The target is apoptosis inhibitor 5 from Pentapetalae, possibly a single domain of it.

Target sequence: MAETSDDSPDVEKLYEYGERLNDAKDKFQHASDYEAILKATEEGSVKVKQLAAQLVPKFFKYFPTLSDRALNRHLELCEDDELGVRVQAIRGLPLLCKENPEHLPRIVDALGLLLLPAGETVERDAVHKALMTLLRRDIKSEFFCDG

Starting nanobody, numbered sequentially along its chain: QVQLVESGGGLVQAGDSLRLSCAASGRTLILAPIGWFRQALGKEREFVAVISASGDSTYYTDSVKGRFTISRDNAKNTVYLQMNSLKPEDTAVYYCARGKMLASGISTRESEYDYWGQGTQVTVSS

Computed backbone of the complex, before any changes:
Amino acid sequence: MAETSDDSPDVEKLYEYGERLNDAKDKFQHASDYEAILKATEEGSVKVKQLAAQLVPKFFKYFPTLSDRALNRHLELCEDDELGVRVQAIRGLPLLCKENPEHLPRIVDALGLLLLPAGETVERDAVHKALMTLLRRDIKSEFFCDG
Amino acid sequence: QVQLVESGGGLVQAGDSLRLSCAASGRTLILAPIGWFRQALGKEREFVAVISASGDSTYYTDSVKGRFTISRDNAKNTVYLQMNSLKPEDTAVYYCARGKMLASGISTRESEYDYWGQGTQVTVSS
């Protein structure tokens, strides 16, 4: 079995972008690395898209000027043909509104719409888990206020 | 890659009905509004109808209001345009188009649609 399509230099570049962003003190100075990750969501291999599905939400809060593009690209990954890409992207949806509550309605709408056609058990479970993450976050917020 | 495919076009007589379908390869219609546009020979492409991602909102150009109905079946990843009481002036190539994911508003402007089908011919004879 040939695995050259999944071991491309593009996967290695994405790891490099992710590591630079992870290690950076002032992450906003690395917008070009984040833009490269967003571009990789468009035409990348399955492995590239799966990694991008992890990196986009991880660094989302640091790039507010790119937030609309990042959100749109991530939602595209939630509809990718490959189940593994979709599941990884769905798992990342709660992070897109963790520090950015203005996105919560759009993320909840996306999760609700994705639940209806989900025929695969693992995909349905990912949607359910993401919704539960958001619900638990709201409960912690109210509990925190009560002391 | 998103690819949209229209079907259901053909030659009919005035007063007839047709149902157009818009399907995407893969799963690319669930989170986006879908619009129908048409282009008659020698004319600019014009807006016909749009449906929101949820299906809760629709909007129609005045000339088709009451005659055309847009609907969607997200389980089948398909959008439909039911065209009743067809008139010769409805003759055109009909295109479906996908808008930005979960856009807060529906739009009649072509610039708000990022993917387009190849088109299906509808011809209405007198």

All structures and effects on binding described here are computed predictions, not laboratory measurements.

Trial 1 introduces Ala53Val in CDR2 and Arg98Lys in CDR3, and the variant ranks worse than its parent, the starting design. In the parent, Ala53 grazes target Leu113 and Arg98 forms a salt bridge with target Glu76. Lysine keeps the charge but has less reach and fewer hydrogen-bond donors, which may matter, although the variant's position is too uncertain to tell.

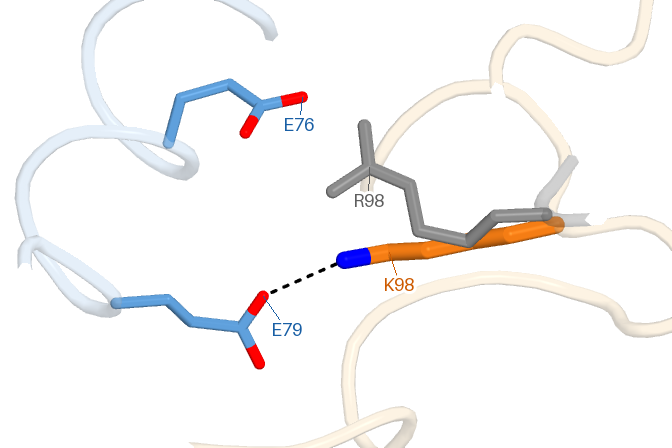
Arg98Lys with target Glu76 and Glu79; in close-ups the old side chain is gray, the new one orange and target residues blue. In every panel, a dashed line is a polar contact in that particular model; a bond that most other predictions lack is treated as absent in the text.

Trial 2 combines Ile30Asn in CDR1 with Ser54Trp in CDR2, and predicted binding is much weaker. Ile30 lies against target Leu113 and Pro117, its backbone hydrogen-bonded to target Glu79, while Ser54 only brushes Leu113. No reliable complex emerges. A polar amide on a hydrophobic patch or a bulky indole at its edge could be responsible.

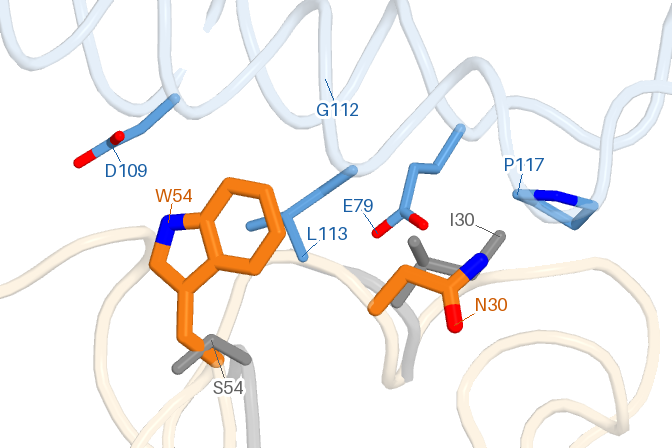
Ile30Asn and Ser54Trp with target Glu79, Leu113 and Pro117.

In trial 3, Gly26Asn in CDR1 and Leu102Glu in CDR3 give a poorer predicted binder. Asn26 makes fuller contact with target Asp81 than glycine does, and binder Met101 reaches target Asn72. Leu102 lightly touches target Leu75 and Arg106, whereas Glu102 skims Asn72 and Arg106 without forming a salt bridge. These small shifts do not clearly explain the decline.

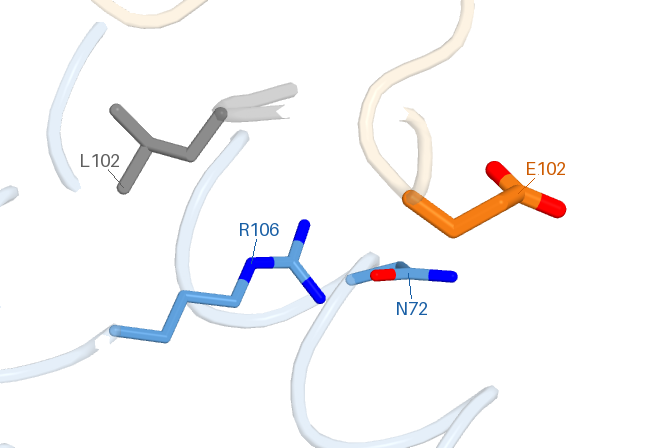
Leu102Glu with target Asn72 and Arg106, the old binder overlaid on the new pose.

Trial 4, Ile30Val with Leu31Asn in CDR1, is predicted to destabilize the complex severely. The parent's Leu31 nestles among target Leu75, Glu79, Ala110, Leu113 and Leu114, and its backbone bonds to Glu79. Asparagine is probably too polar for this largely hydrophobic site, and valine offers less surface to target Leu113 and Pro117. The variant cannot be placed with confidence.

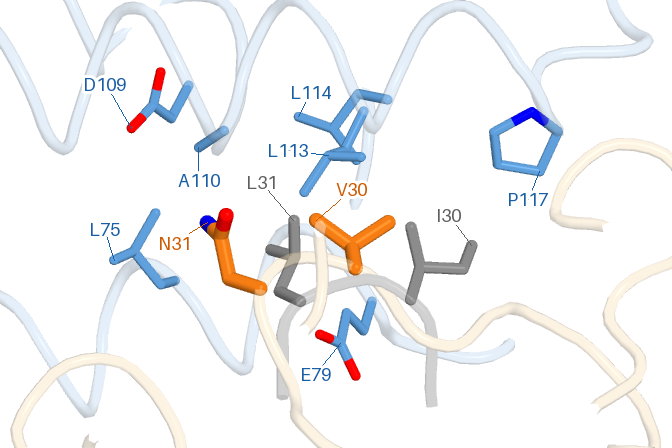
Leu31Asn and Ile30Val with target Leu75, Glu79, Ala110, Leu113, Leu114 and Pro117.

With Arg27Ser in CDR1 and Leu102Arg, trial 5 ranks far worse. Arg27 forms a salt bridge with target Glu123 and rests against target Arg86 despite their like charges. Serine cannot supply that bridge, and arginine at binder position 102 would bring positive charge near target Arg106. Either may explain why no dependable binding mode is found.

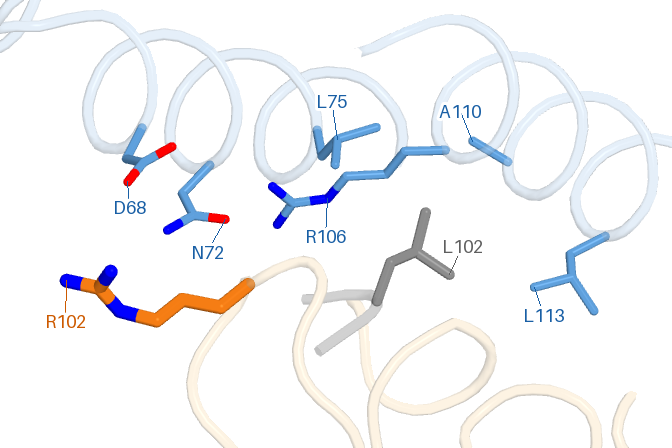
Leu102Arg near target Asn72, Leu75 and Arg106, the variant overlaid on the parent's pose.

Trial 6 pairs Ala53Val with Tyr115Phe in CDR3 and yields a much poorer predicted binder, with no well-defined docking. The original residues only graze the target, Ala53 at Leu113 and Tyr115 at Glu76, so their contacts do not account for a loss this large. Val53 is shared with trial 1, which casts suspicion on it without isolating it.

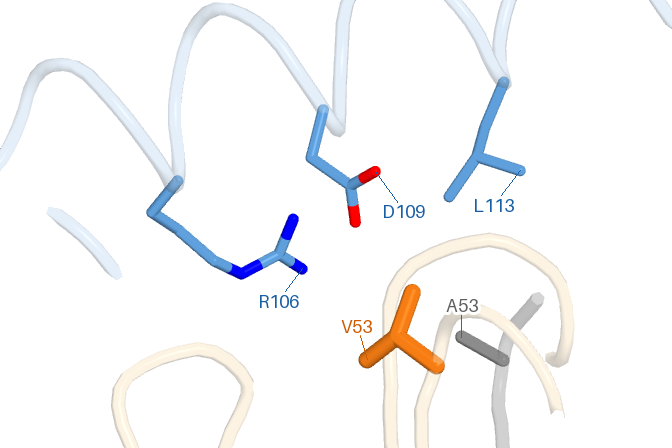
Ala53Val with target Arg106, Asp109 and Leu113.

For trial 7, Arg27Gln with Leu31Trp, predicted binding is far weaker, and the arrangement of the complex is uncertain. Glutamine lacks the charge that pairs with target Glu123. Tryptophan is hydrophobic but may be too large for the space leucine occupies between target Leu75, Leu113 and Leu114.

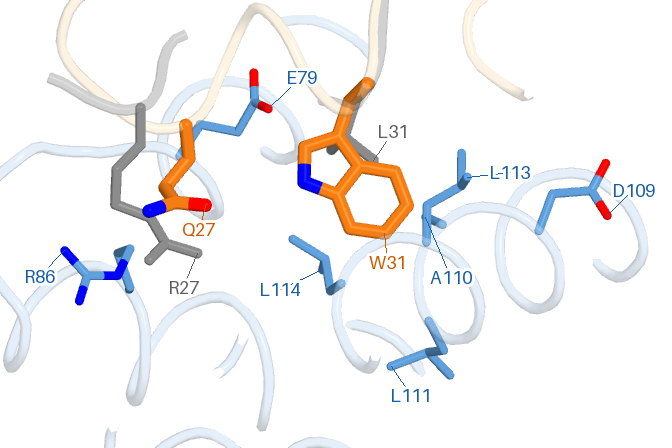
Leu31Trp and Arg27Gln near target Glu79, Arg86, Leu113 and Leu114, the variant overlaid on the parent's pose.

Trial 8 introduces Leu29Gly in CDR1 and Ser107Thr in CDR3, and the variant ranks better. Leu29 makes only glancing contact with target Glu79, whereas Gly29 hydrogen-bonds to it through the backbone, perhaps because glycine lets the loop bend more freely. Neither residue at binder position 107 touches the target consistently, though an indirect effect is possible. Both changes pass into the new parent.

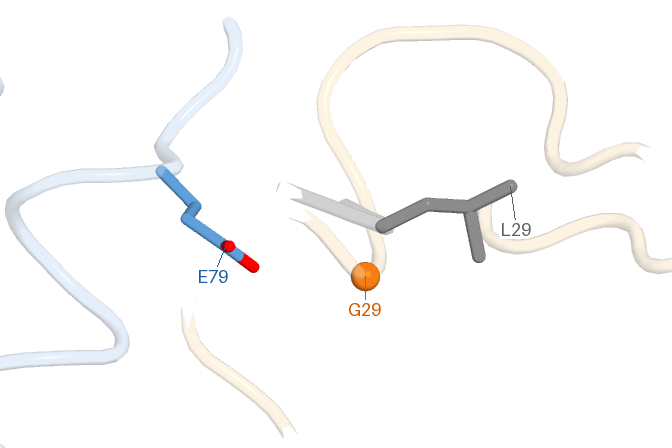
Leu29Gly with target Glu79.

In trial 9, Ile30Tyr and Met101Trp are together predicted to stabilize the complex. Tyr30 keeps the backbone bond to target Glu79 and the contact with Pro117, but exchanges Leu113 for Leu116, which binder Asn74 also reaches. Met101 lies along target Asn72, Leu75, Glu76 and Glu79, with backbone bonds to Asn72 and Arg106. Trp101 rests only against Asn72, while the backbones of binder Lys100 and Leu102 now bond to that residue. A resettled CDR3 may therefore contribute, even though binder Arg98 loses a salt bridge to Glu79. Both changes are carried forward.

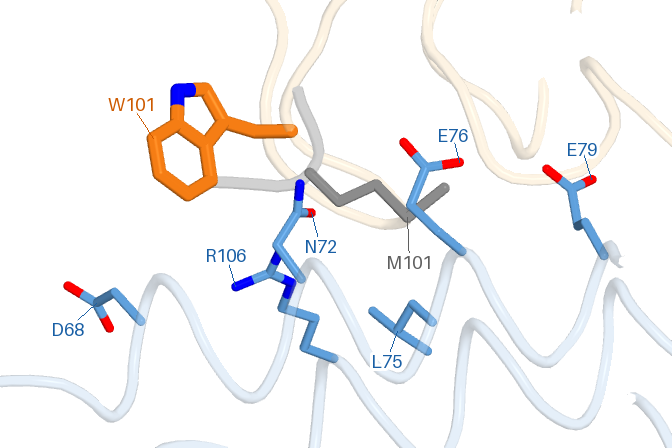
Met101Trp with target Asn72, Leu75, Glu76, Glu79 and Arg106.

Trial 10 makes the changes Tyr30Ile and Ala103Asp, the latter in CDR3, and predicted binding is weaker. Ile30 retains target Glu79 and Pro117 but not Leu116. Binder Asn74 also loses Leu116 and binder Arg27 leaves Pro117, although Gly29 regains a backbone bond to Glu79. Ala103 sits against target Ala110, whereas Asp103 bonds through its backbone to target Arg106 and lies against target Asp109, where like charges probably repel.

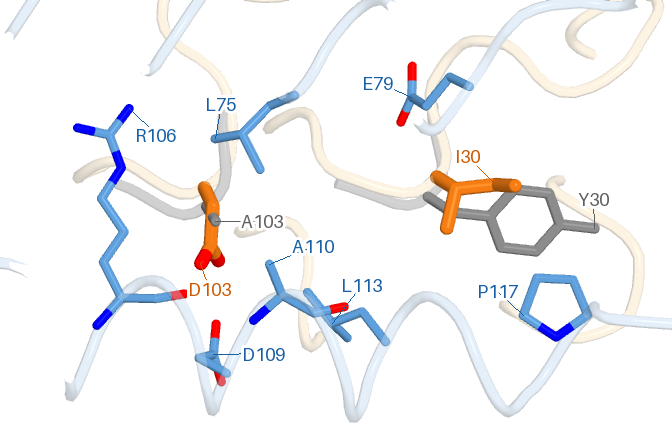
Tyr30Ile and Ala103Asp with target Glu79, Arg106, Asp109, Ala110 and Pro117.

Trial 11 applies Lys100Tyr and Trp101Tyr in CDR3 and ranks much worse. Tyr100 touches target Asn72 without lysine's backbone bond, while Tyr101 forms such a bond and meets target Leu75. Binder Leu102 loses its own bond to Asn72 and its contacts with target Leu75 and Glu76. Its displacement plausibly outweighs the gains, which include a backbone bond from binder Gly29 to target Glu79.

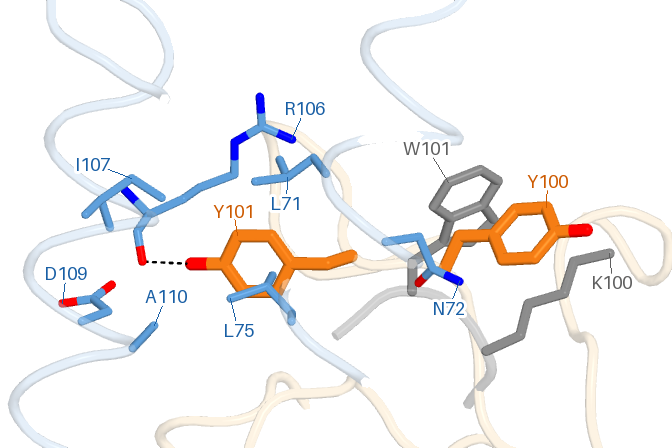
Trp101Tyr and Lys100Tyr with target Asn72, Leu75 and Arg106.

Leu102Phe, the only change in trial 12, is predicted to destabilize the complex greatly. In this parent, Leu102 fits against target Leu75 and Glu76, and its backbone bonds to target Asn72 and Arg106. The variant has no trustworthy placement. Since phenylalanine is also hydrophobic, the site appears sensitive to size and shape.

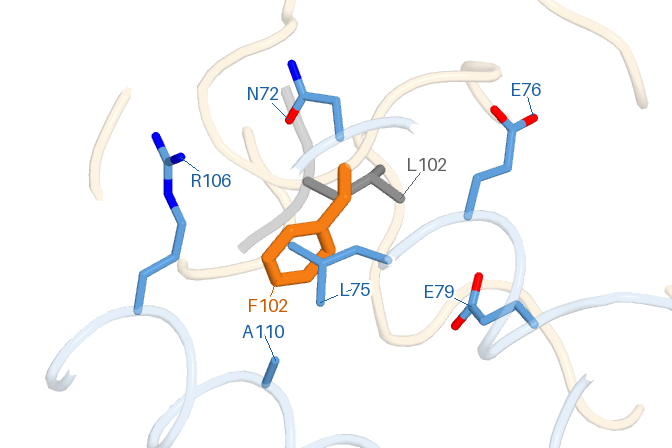
Leu102Phe with target Asn72, Leu75, Glu76 and Arg106.

Trial 13, Leu102Asn with Ala103Pro, gives a far poorer predicted binder. Asn102 makes no lasting contact with the target, and Pro103 meets target Asp68 instead of Ala110. Binder Trp101 gains target Leu71, Leu75 and a backbone bond to Asn72, but binder Lys100 and Leu31 lose their bonds to target Asn72 and Glu79, respectively. The disturbance thus extends to CDR1, perhaps because leucine no longer anchors CDR3 or proline restricts its backbone.

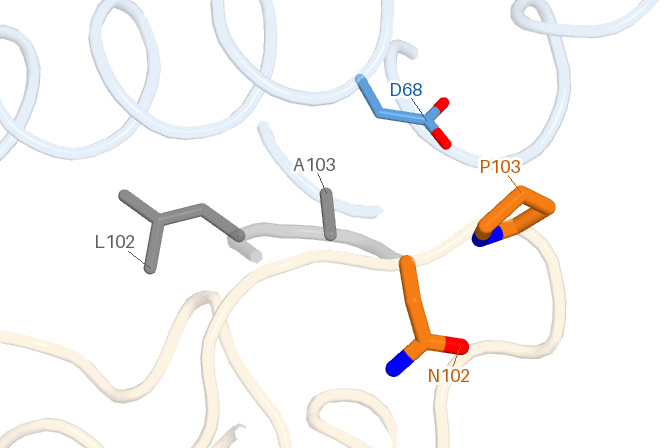
Leu102Asn and Ala103Pro with target Asp68, the old binder overlaid on the new pose.

After Arg27Tyr and Ala53Tyr in trial 14, predicted binding is much weaker, and no convincing complex forms. Besides meeting target Glu123 and Arg86, the parent's Arg27 touches target Pro117 and hydrogen-bonds to its backbone. Tyrosine cannot reproduce the salt bridge, and a ring at binder position 53 may crowd the edge near target Leu113.

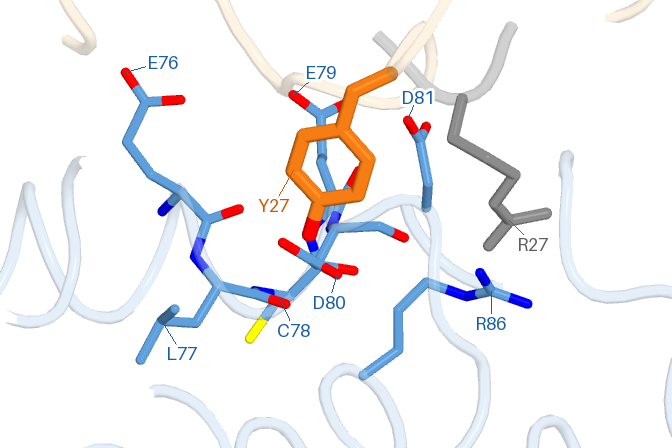
Arg27Tyr near target Glu79, Asp80, Asp81 and Arg86, the variant overlaid on the parent's pose.

Trial 15 combines Arg27Ile with Leu31Val and ranks far worse, leaving the binding geometry unresolved. Isoleucine can neither pair with target Glu123 nor donate a side-chain hydrogen bond to target Pro117. Valine, shorter and branched nearer the backbone, may underfill leucine's site among target Leu75, Leu113 and Leu114.

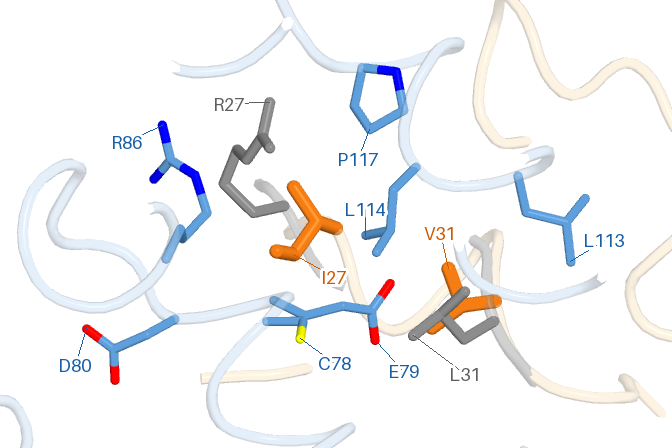
Arg27Ile and Leu31Val near target Glu79, Arg86, Leu113 and Leu114, the variant overlaid on the parent's pose.

Trial 16 changes only Ala103Met, and predicted binding is stronger. Alanine reaches just target Ala110, whereas methionine spreads over target Leu75, Arg106, Asp109, Ala110 and Leu113 and adds a backbone bond to Arg106. A long, flexible, uncharged side chain seems to fill this surface without the repulsion inferred for aspartate. Binder Asn74 loses target Leu116, but the variant becomes the parent.

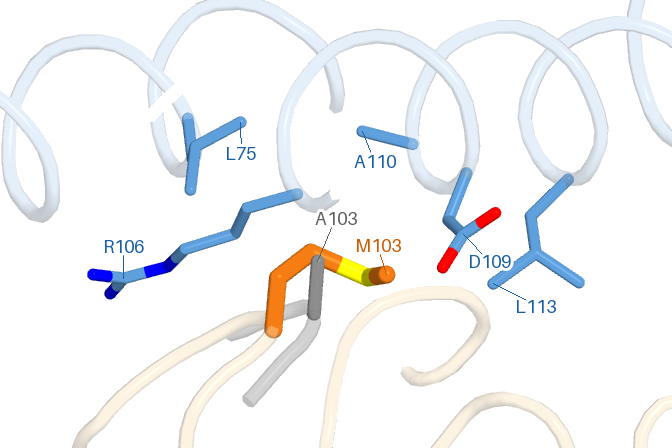
Ala103Met with target Leu75, Arg106, Asp109, Ala110 and Leu113.

In trial 17, Lys100Asn alone makes a much poorer predicted binder, with no reliable docked structure. Lys100 engages target Asn72 through its backbone, which asparagine could also do, so the contacts do not explain the result. Lysine may support the loop's shape or complement the acidic target surface, and either idea also fits the decline with Tyr100.

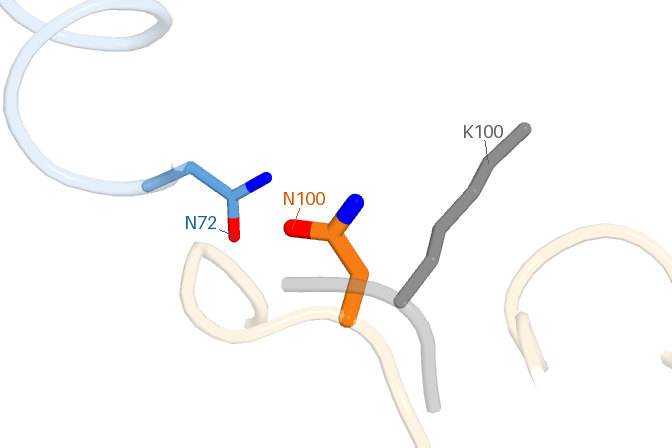
Lys100Asn with target Asn72.

Trial 18, Thr28Leu in CDR1 with Tyr30Ile, ranks about level with the parent, which is retained. Leu28 has looser contact with target Glu79 than threonine does. Ile30 keeps Glu79 and Pro117 while trading target Leu116 for Leu113 and Leu114. Binder Arg27 shifts from Pro117 to Glu79, binder Arg98 gains a salt bridge to Glu79, and binder Ser104 bonds to target Arg106. Isoleucine's apparent tolerance here points toward Asp103 as the likelier problem in trial 10.

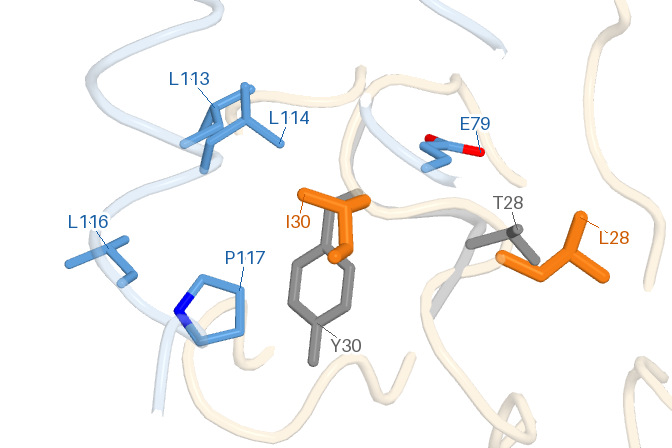
Tyr30Ile and Thr28Leu with target Glu79, Leu113, Leu114, Leu116 and Pro117.

The best design overall comes from trial 16 and carries Leu29Gly, Ile30Tyr, Met101Trp, Ala103Met and Ser107Thr. It ranks far better than the start, and its interface is predicted with confidence.

Final sequence: QVQLVESGGGLVQAGDSLRLSCAASGRTGYLAPIGWFRQALGKEREFVAVISASGDSTYYTDSVKGRFTISRDNAKNTVYLQMNSLKPEDTAVYYCARGKWLMSGITTRESEYDYWGQGTQVTVSS

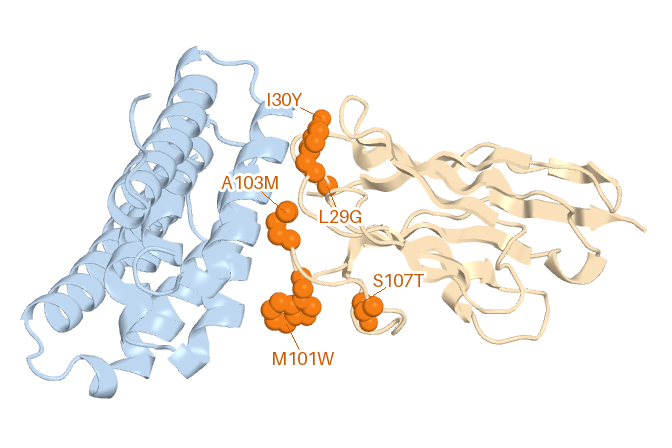
The final complex, with the target pale blue, the binder pale orange and side chains that differ from the start as orange spheres.

The predictions favor a binder that covers the target's hydrophobic helical surface at Leu75, Ala110, Leu113 and Leu114 while hydrogen-bonding through its backbone to the polar residues around it. In CDR1, this means leucine at 31, tyrosine or isoleucine at 30 against target Pro117, and glycine at 29, with the backbone of each bonded to target Glu79. Binder Arg27 and Arg98 supply positive charge for target Glu123 and Glu76, respectively. In CDR3, the favored pattern is Lys100, Trp101 and Leu102 along target Asn72, followed by a long, uncharged Met103 reaching Leu75, Arg106 and Leu113.

Single changes give the clearest evidence, favoring methionine over alanine at binder position 103, leucine over phenylalanine at 102 and lysine over asparagine at 100. Paired changes suggest, less firmly, avoiding replacement of binder Arg27 or Leu31, charged or polar residues at 102, larger residues at 53, and negative charge beside target Asp109.